The target is a DUF3024 domain-containing protein from Actinomadura.

Target sequence: MGQTSLIRYRVRRAVQHRYLEWRALRNRDIVMAHLDALVPPLERRGWRCVKTYEPDVVPVRVPLLRIYGADIAMTLCVLAVPYGLWSYYEAARGRDAWFCPCGDAEWAAETVDEFLRERSSTR

Starting binder sequence: MSKEKKKLVREFKKLYKKNGFSKQSLPNLLIEQAEKVASKNGGELSEKEANLIQLAFAQFMREIKAAQ

The predicted pose of the binder on its target:
Amino acid sequence: MGQTSLIRYRVRRAVQHRYLEWRALRNRDIVMAHLDALVPPLERRGWRCVKTYEPDVVPVRVPLLRIYGADIAMTLCVLAVPYGLWSYYEAARGRDAWFCPCGDAEWAAETVDEFLRERSSTR
Amino acid sequence: MSKEKKKLVREFKKLYKKNGFSKQSLPNLLIEQAEKVASKNGGELSEKEANLIQLAFAQFMREIKAAQ
């Protein structure tokens, strides 16, 4: 009973996550628009942005936005969230971590700015 | 601004308090609020509702930051 329930839970999470990634790949224009919207407010705050929206040969991947400072960087993508929502995720080493919702790019840029400044060694 | 946005911000604050003001609960609050609104409309959110929820979440986050 308990082991079967845990295995079923992991399978459901994997299927759900794959579905949300599939929706992001099927909605590249929406995903790119959310990433594009983030660039001006980030650049205004002094961050450099590099867009990697075209898929490489293998594997096919979601659009990425790499954000750079003097001694720190992060990479964001946009994935589907339940109920038709979209969010920025930190793309890191084979797993994505939810970062903040889309919809208010100015606030999202503030959030990225604060996150990076807290982790930067420069003042 | 809108009365609907203000109501959602208030609801986010209530959820945050219910979760002990844990910053780790913040991502789940967005989904929880979306689920509540969707349940009133047959399990789905309109585009307008989704945008409003996300804008309210951003405003809620600004307000809890300002209170620190």
């Amino acid at each position: 009973m308990g082991q079967t329930s845990l295995i079923r839970y992991r399978v459901r999470r994997a299927v759900q996550h794959r579905y949300l990634e599939w929706r992001a790949l099927r909605n590249r224009d929406i995903v790119m628009a959310h990433l594009d919207a983030l660039v001006p407010p980030l650049e205004r705050r002094g961050w450099r942005c590099v867009k990697t929206y075209e898929p490489d040969v293998v594997p096919v991947r979601v659009p990425l936005l790499r954000i750079y400072g003097a001694d720190i960087a992060m990479t964001l993508c946009v994935l589907a969230v339940p109920y038709g929502l979209w969010s920025y995720y930190e793309a890191a080493r084979g797993r994505d971590a939810w970062f903040c919702p889309c919809g208010d790019a100015e606030w999202a840029a503030e959030t990225v700015d604060e996150f990076l400044r807290e982790r930067s060694s420069t003042r | 601004m809108s009365k609907e946005k203000k109501k959602l911000v208030r609801e986010f604050k209530k959820l945050y308090k219910k979760n002990g003001f844990s910053k780790q609960s913040l991502p789940n609050l967005l989904i929880e609020q979306a689920e509540k609104v969707a349940s009133k409309n047959g399990g789905e959110l309109s585009e307008k509702e989704a945008n409003l929820i996300q804008l309210a979440f951003a405003q809620f986050m600004r307000e809890i930051k300002a209170a620190q």

All structures and binding effects described here were predicted by computation, and none was measured.

## Mutant 1: Glu35Gln

With Glu35Gln in place, the binder was predicted to engage the target about as well as the starting design did. Acid and amide both rested against target Tyr83 from the binder's second helix, suggesting that the charge mattered little. The mutation was not kept.

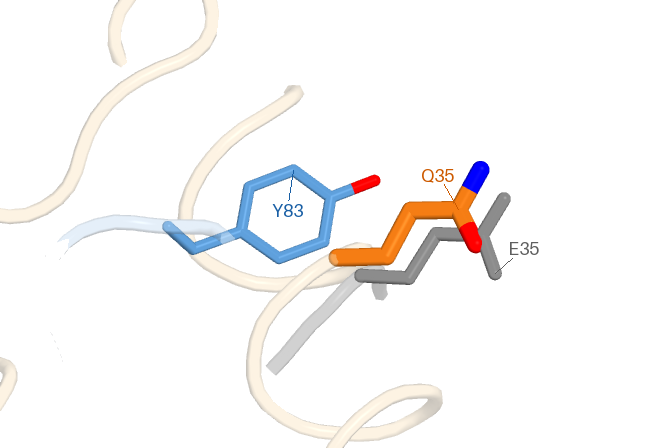
Glu35Gln beside target Tyr83, with the old side chain gray, the new one orange and target residues blue. Dashes in these pictures mark polar contacts in a single prediction; the text follows the consensus of the predictions, so the two can differ.

## Mutant 2: Ala50Lys

If I had to sum up the prediction for Ala50Lys, it would be "far better". Alanine, on the binder's third helix, had only grazed target Leu85, whereas lysine lay against both Gly84 and Leu85. Its longer reach may have helped, although binder Gln54 lost its hydrogen bond to the backbone of target Trp86. This became the best design so far.

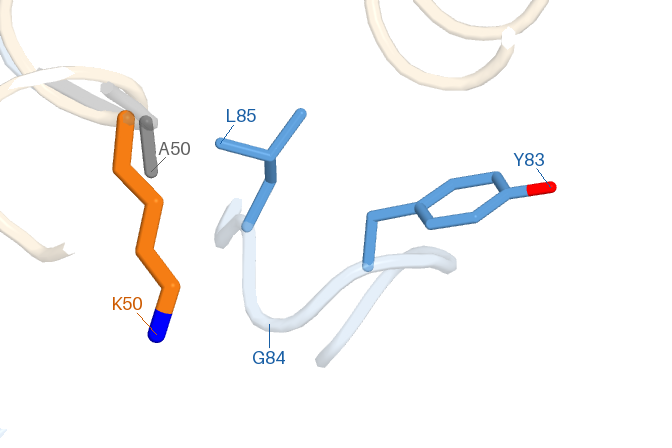
Ala50Lys with target Tyr83, Gly84 and Leu85.

## Mutant 3: Pro27Val/Lys50Val/Arg62Trp

Once the binder acquired Pro27Val/Lys50Val/Arg62Trp, the modelled complex was far less stable than with the best design so far. Both valines preserved the old contacts. Tryptophan still met target Trp107 but could not replace arginine's salt bridges to target Asp104 and Glu110. That loss was a plausible cause, though not separable from the other changes.

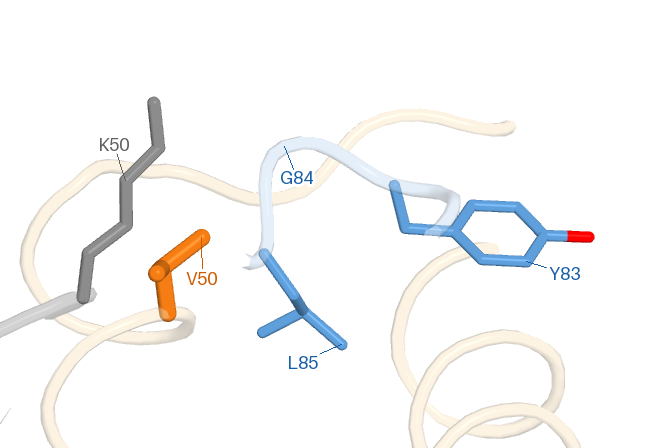
Lys50Val with target Tyr83, Gly84 and Leu85.

## Mutant 4: Glu35Met/Lys50Met/Gln54Val

With Glu35Met/Lys50Met/Gln54Val, the binder's predicted hold loosened greatly. The binder moved to another surface, putting its Met50 against target Ala14, Val15 and Arg18, and its Val54 against Arg18, Tyr19 and Trp22. Valine cannot make glutamine's hydrogen bond to the backbone of target Cys102, and the three hydrophobic replacements together may have erased the preference for the original site.

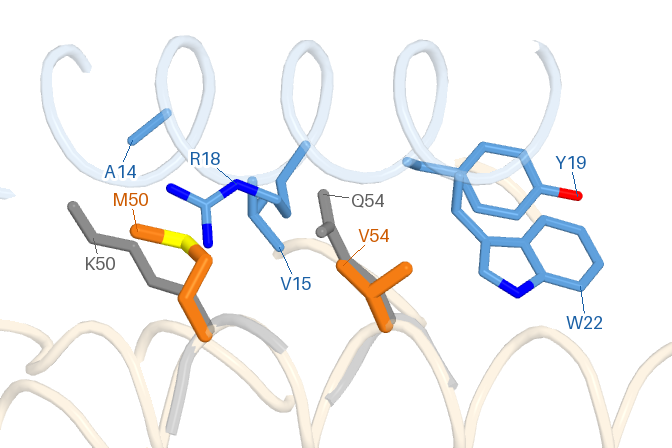
Gln54Val and Lys50Met near target Ala14, Val15, Arg18, Tyr19 and Trp22, with the old binder superposed on the new pose.

## Mutant 5: Ala34Trp/Leu45Tyr/Gln54Tyr

Carrying Ala34Trp/Leu45Tyr/Gln54Tyr, the binder was predicted to engage the target far worse than the best design so far. Binder Ala34 and the loop residue Leu45 had sat against target Tyr83, and binder Gln54 against target Leu85. Three aromatic rings may have overcrowded this region, but the mutant could not be placed reliably enough to tell.

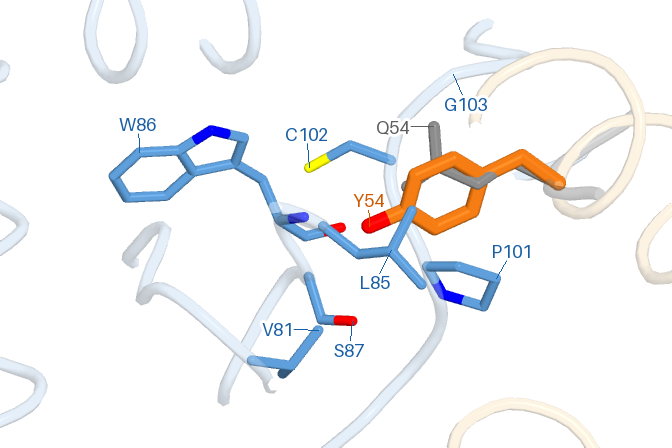
Gln54Tyr, superposed on the earlier pose, near target Leu85, Trp86 and Cys102.

## Mutant 6: Ile31Val

In a word, the computed effect of Ile31Val was neutral. The shorter side chain on the second helix kept target Pro82 and let go of Val81, so that contact appeared dispensable. The best design so far retained isoleucine.

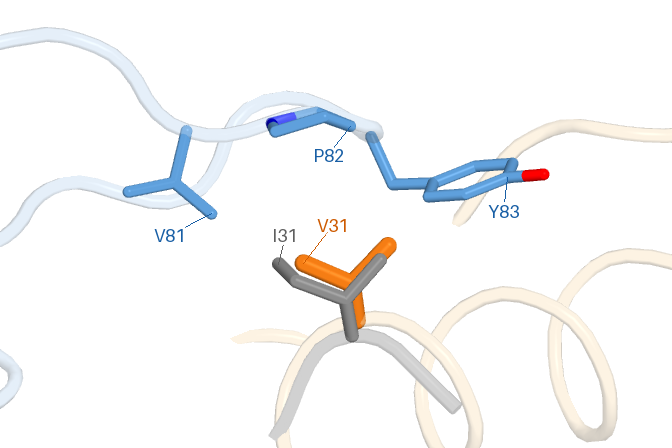
Ile31Val with target Val81, Pro82 and Tyr83.

## Mutant 7: Arg62Leu

With Arg62Leu introduced, the complex was expected to be far less stable. Leucine gave up the salt bridges from the third helix to target Asp104 and Glu110 and scarcely reached Trp107. Binder Phe57 also lost target Trp107, and binder Ala58 lost target Asp104, as though arginine had kept this stretch of helix seated.

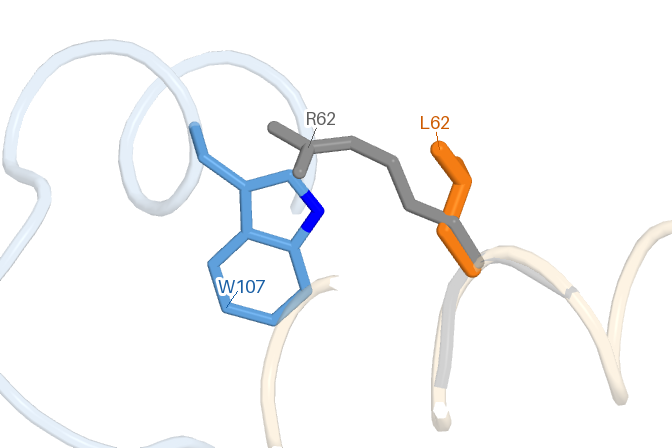
Arg62Leu near target Trp107, with the old binder superposed on the new pose.

## Mutant 8: Ile31Tyr/Lys50Ser/Phe57Ile

Under Ile31Tyr/Lys50Ser/Phe57Ile, the modelled grip on the target slackened sharply. Binder Phe57 had lain against target Trp98, Pro101 and Trp107, a natural setting for an aromatic ring. Removing that ring, shortening binder Lys50 or enlarging binder Ile31 could each have hurt, but no dependable binding geometry emerged to distinguish them.

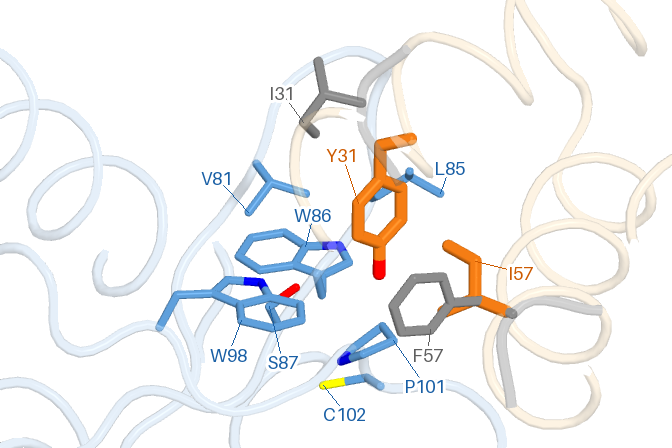
Ile31Tyr and Phe57Ile, superposed on the earlier pose, near target Val81, Trp98 and Pro101.

## Mutant 9: Leu55Gly

With Leu55Gly in place, predicted engagement was far poorer than for the best design so far. Leucine had leaned on target Asp104, while glycine made no lasting contact. Glycine also favors helices poorly, so a less stable third helix may have added to the cost.

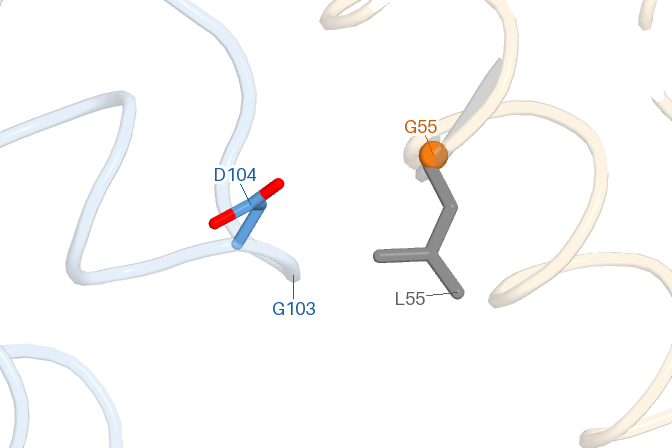
Leu55Gly with target Gly103 and Asp104.

## Mutant 10: Arg62Ile

My summary of the prediction for Arg62Ile would be "far worse". Isoleucine maintained the packing against target Trp107, but the salt bridges to Asp104 and Glu110 disappeared. Taken with the leucine result, this suggested that the position needed arginine's positive charge and that hydrophobic contact was insufficient.

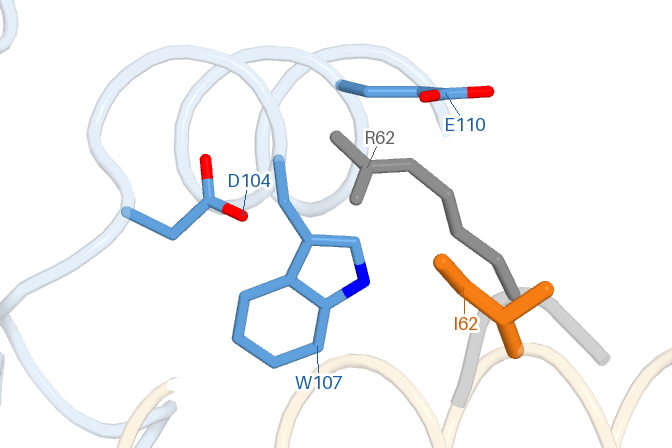
Arg62Ile with target Asp104, Trp107 and Glu110.

## Mutant 11: Ser39Ala

When the binder took on Ser39Ala, the computed complex was about as stable as before. Neither side chain at this second-helix position made persistent contact with the target, consistent with a hydroxyl that contributed little. Serine stayed.

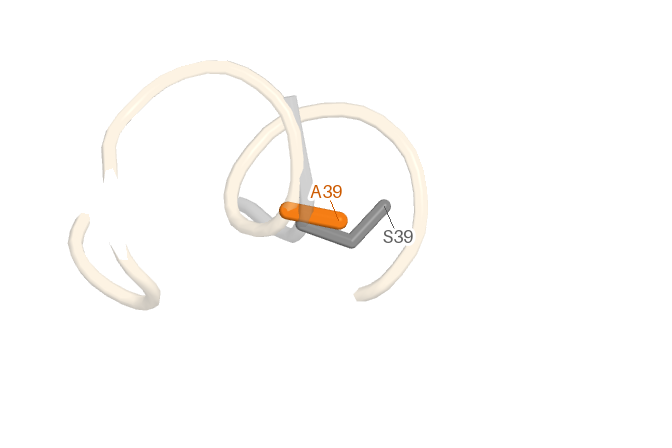
Ser39Ala, with no target residue near enough to be drawn.

## Mutant 12: Pro27Met/Ala58Met/Lys65Tyr

With Pro27Met/Ala58Met/Lys65Tyr, the predicted hold became much looser. Both methionines gained contacts, binder Met27 adding target Val81 and Tyr89, and binder Met58 adding target Pro101 and Ala108. However, tyrosine abolished the salt bridge to target Glu114, and binder Arg62 lost its bridge to target Asp104. The extra packing apparently could not compensate, though no single mutation could be blamed.

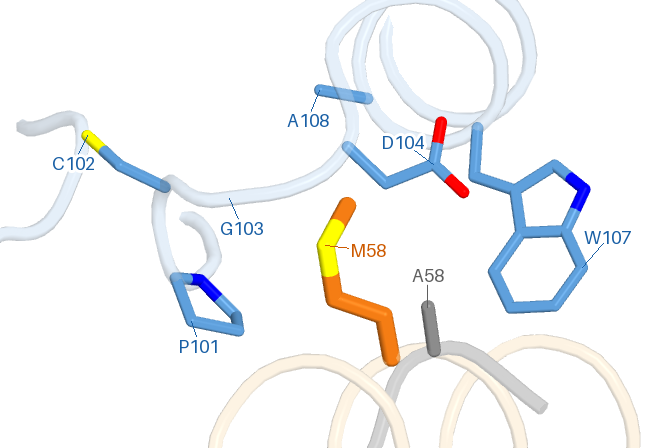
Ala58Met with target Pro101, Asp104, Trp107 and Ala108.

## Mutant 13: Lys50Ile

Bearing Lys50Ile, the binder was computed to engage the target far less well than the best design so far. Isoleucine still covered target Gly84 and Leu85. Binder Gln54 regained its bond to the backbone of target Trp86, while binder Lys65 lost its packing against target Glu114. These modest changes did not explain so large a drop.

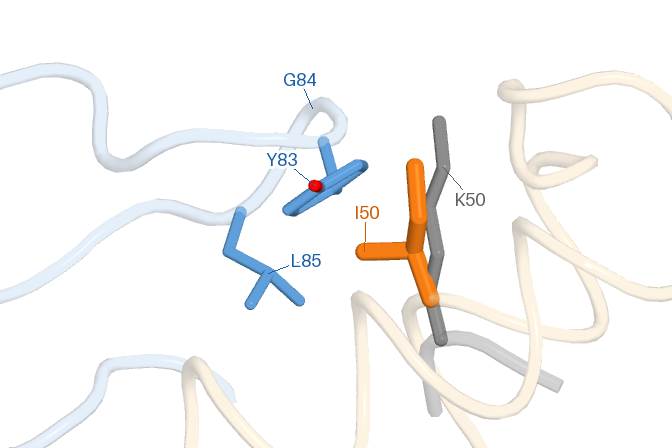
Lys50Ile with target Tyr83, Gly84 and Leu85.

## Mutant 14: Lys50Phe

Put briefly, the prediction for Lys50Phe was much worse. The binder's placement became too uncertain to say what replaced lysine's contacts with target Gly84 and Leu85. Since alanine, isoleucine and phenylalanine all fell short, I suspect that lysine's charge or flexible reach mattered.

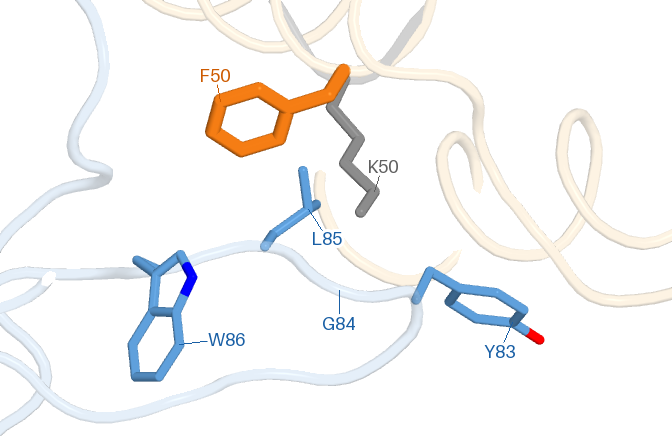
Lys50Phe, superposed on the earlier pose, near target Tyr83, Gly84, Leu85 and Trp86.

## Mutant 15: Pro27Phe

Once the binder acquired Pro27Phe, the predicted complex was more stable. Proline had touched target Trp98, and phenylalanine spanned both Trp98 and Val81, a hydrophobic patch on the target's strands. Binder Lys23 and Leu26 also settled against that tryptophan, with Lys23 hydrogen bonding to the backbone of target Phe99. The larger ring probably helped, as perhaps did removing proline from the second helix. This became the best design so far.

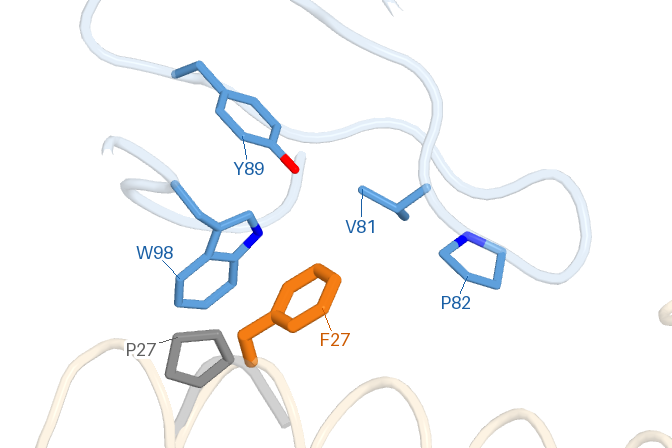
Pro27Phe with target Val81, Pro82, Tyr89 and Trp98.

## Mutant 16: Lys5Leu/Ile31Val/Glu35Asn

With Lys5Leu/Ile31Val/Glu35Asn, the modelled hold tightened, and all three mutations were kept. Binder Asn35 preserved glutamate's packing against target Tyr83 and added a hydrogen bond to it. Binder Val31 retained target Pro82 but released Val81 and Tyr83, and binder Leu30 lost target Pro101. Position 5, on the binder's first helix, had no stable target contact before or after. The new hydrogen bond was an attractive explanation, but Glu35Asn was never tested alone.

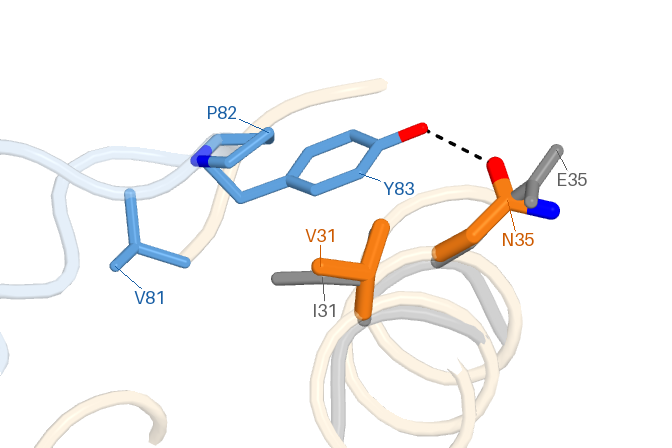
Ile31Val and Glu35Asn with target Val81, Pro82 and Tyr83.

## The final design

The best design overall carried Lys5Leu/Pro27Phe/Ile31Val/Glu35Asn/Ala50Lys. It was predicted to bind far better than the starting design, with a confidently modelled interface.

Final binder sequence: MSKELKKLVREFKKLYKKNGFSKQSLFNLLVEQANKVASKNGGELSEKEKNLIQLAFAQFMREIKAAQ

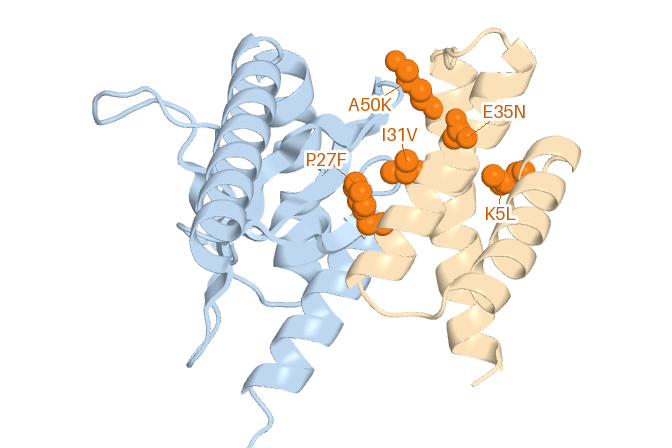
The whole final complex, with the target pale blue, the binder pale orange and side chains that differ from the start as orange spheres.

## What this target wants

Along the binder's second helix, the predictions favored phenylalanine at 27 over target Val81 and Trp98, supported by binder Lys23 and Leu26. Valine sufficed at 31 against target Pro82, and asparagine at 35 offered a hydrogen bond to target Tyr83.

On the third helix, they favored lysine at 50 beside target Gly84 and Leu85, leucine over glycine at 55, and arginine at 62 facing target Asp104 and Trp107. The best design also kept binder Gln54 bonded to the target backbone, binder Phe57 against target Pro101 and Trp107, and binder Lys65 paired with target Glu114, though these were only ever mutated in combinations.

The predictions argued against hydrophobic replacements at binder positions 50 and 62 and, less conclusively, against added bulk at 34, 45, 54 and 58. They favored extra hydrophobic contact near target Trp98, with the third helix keeping its positively charged side chains.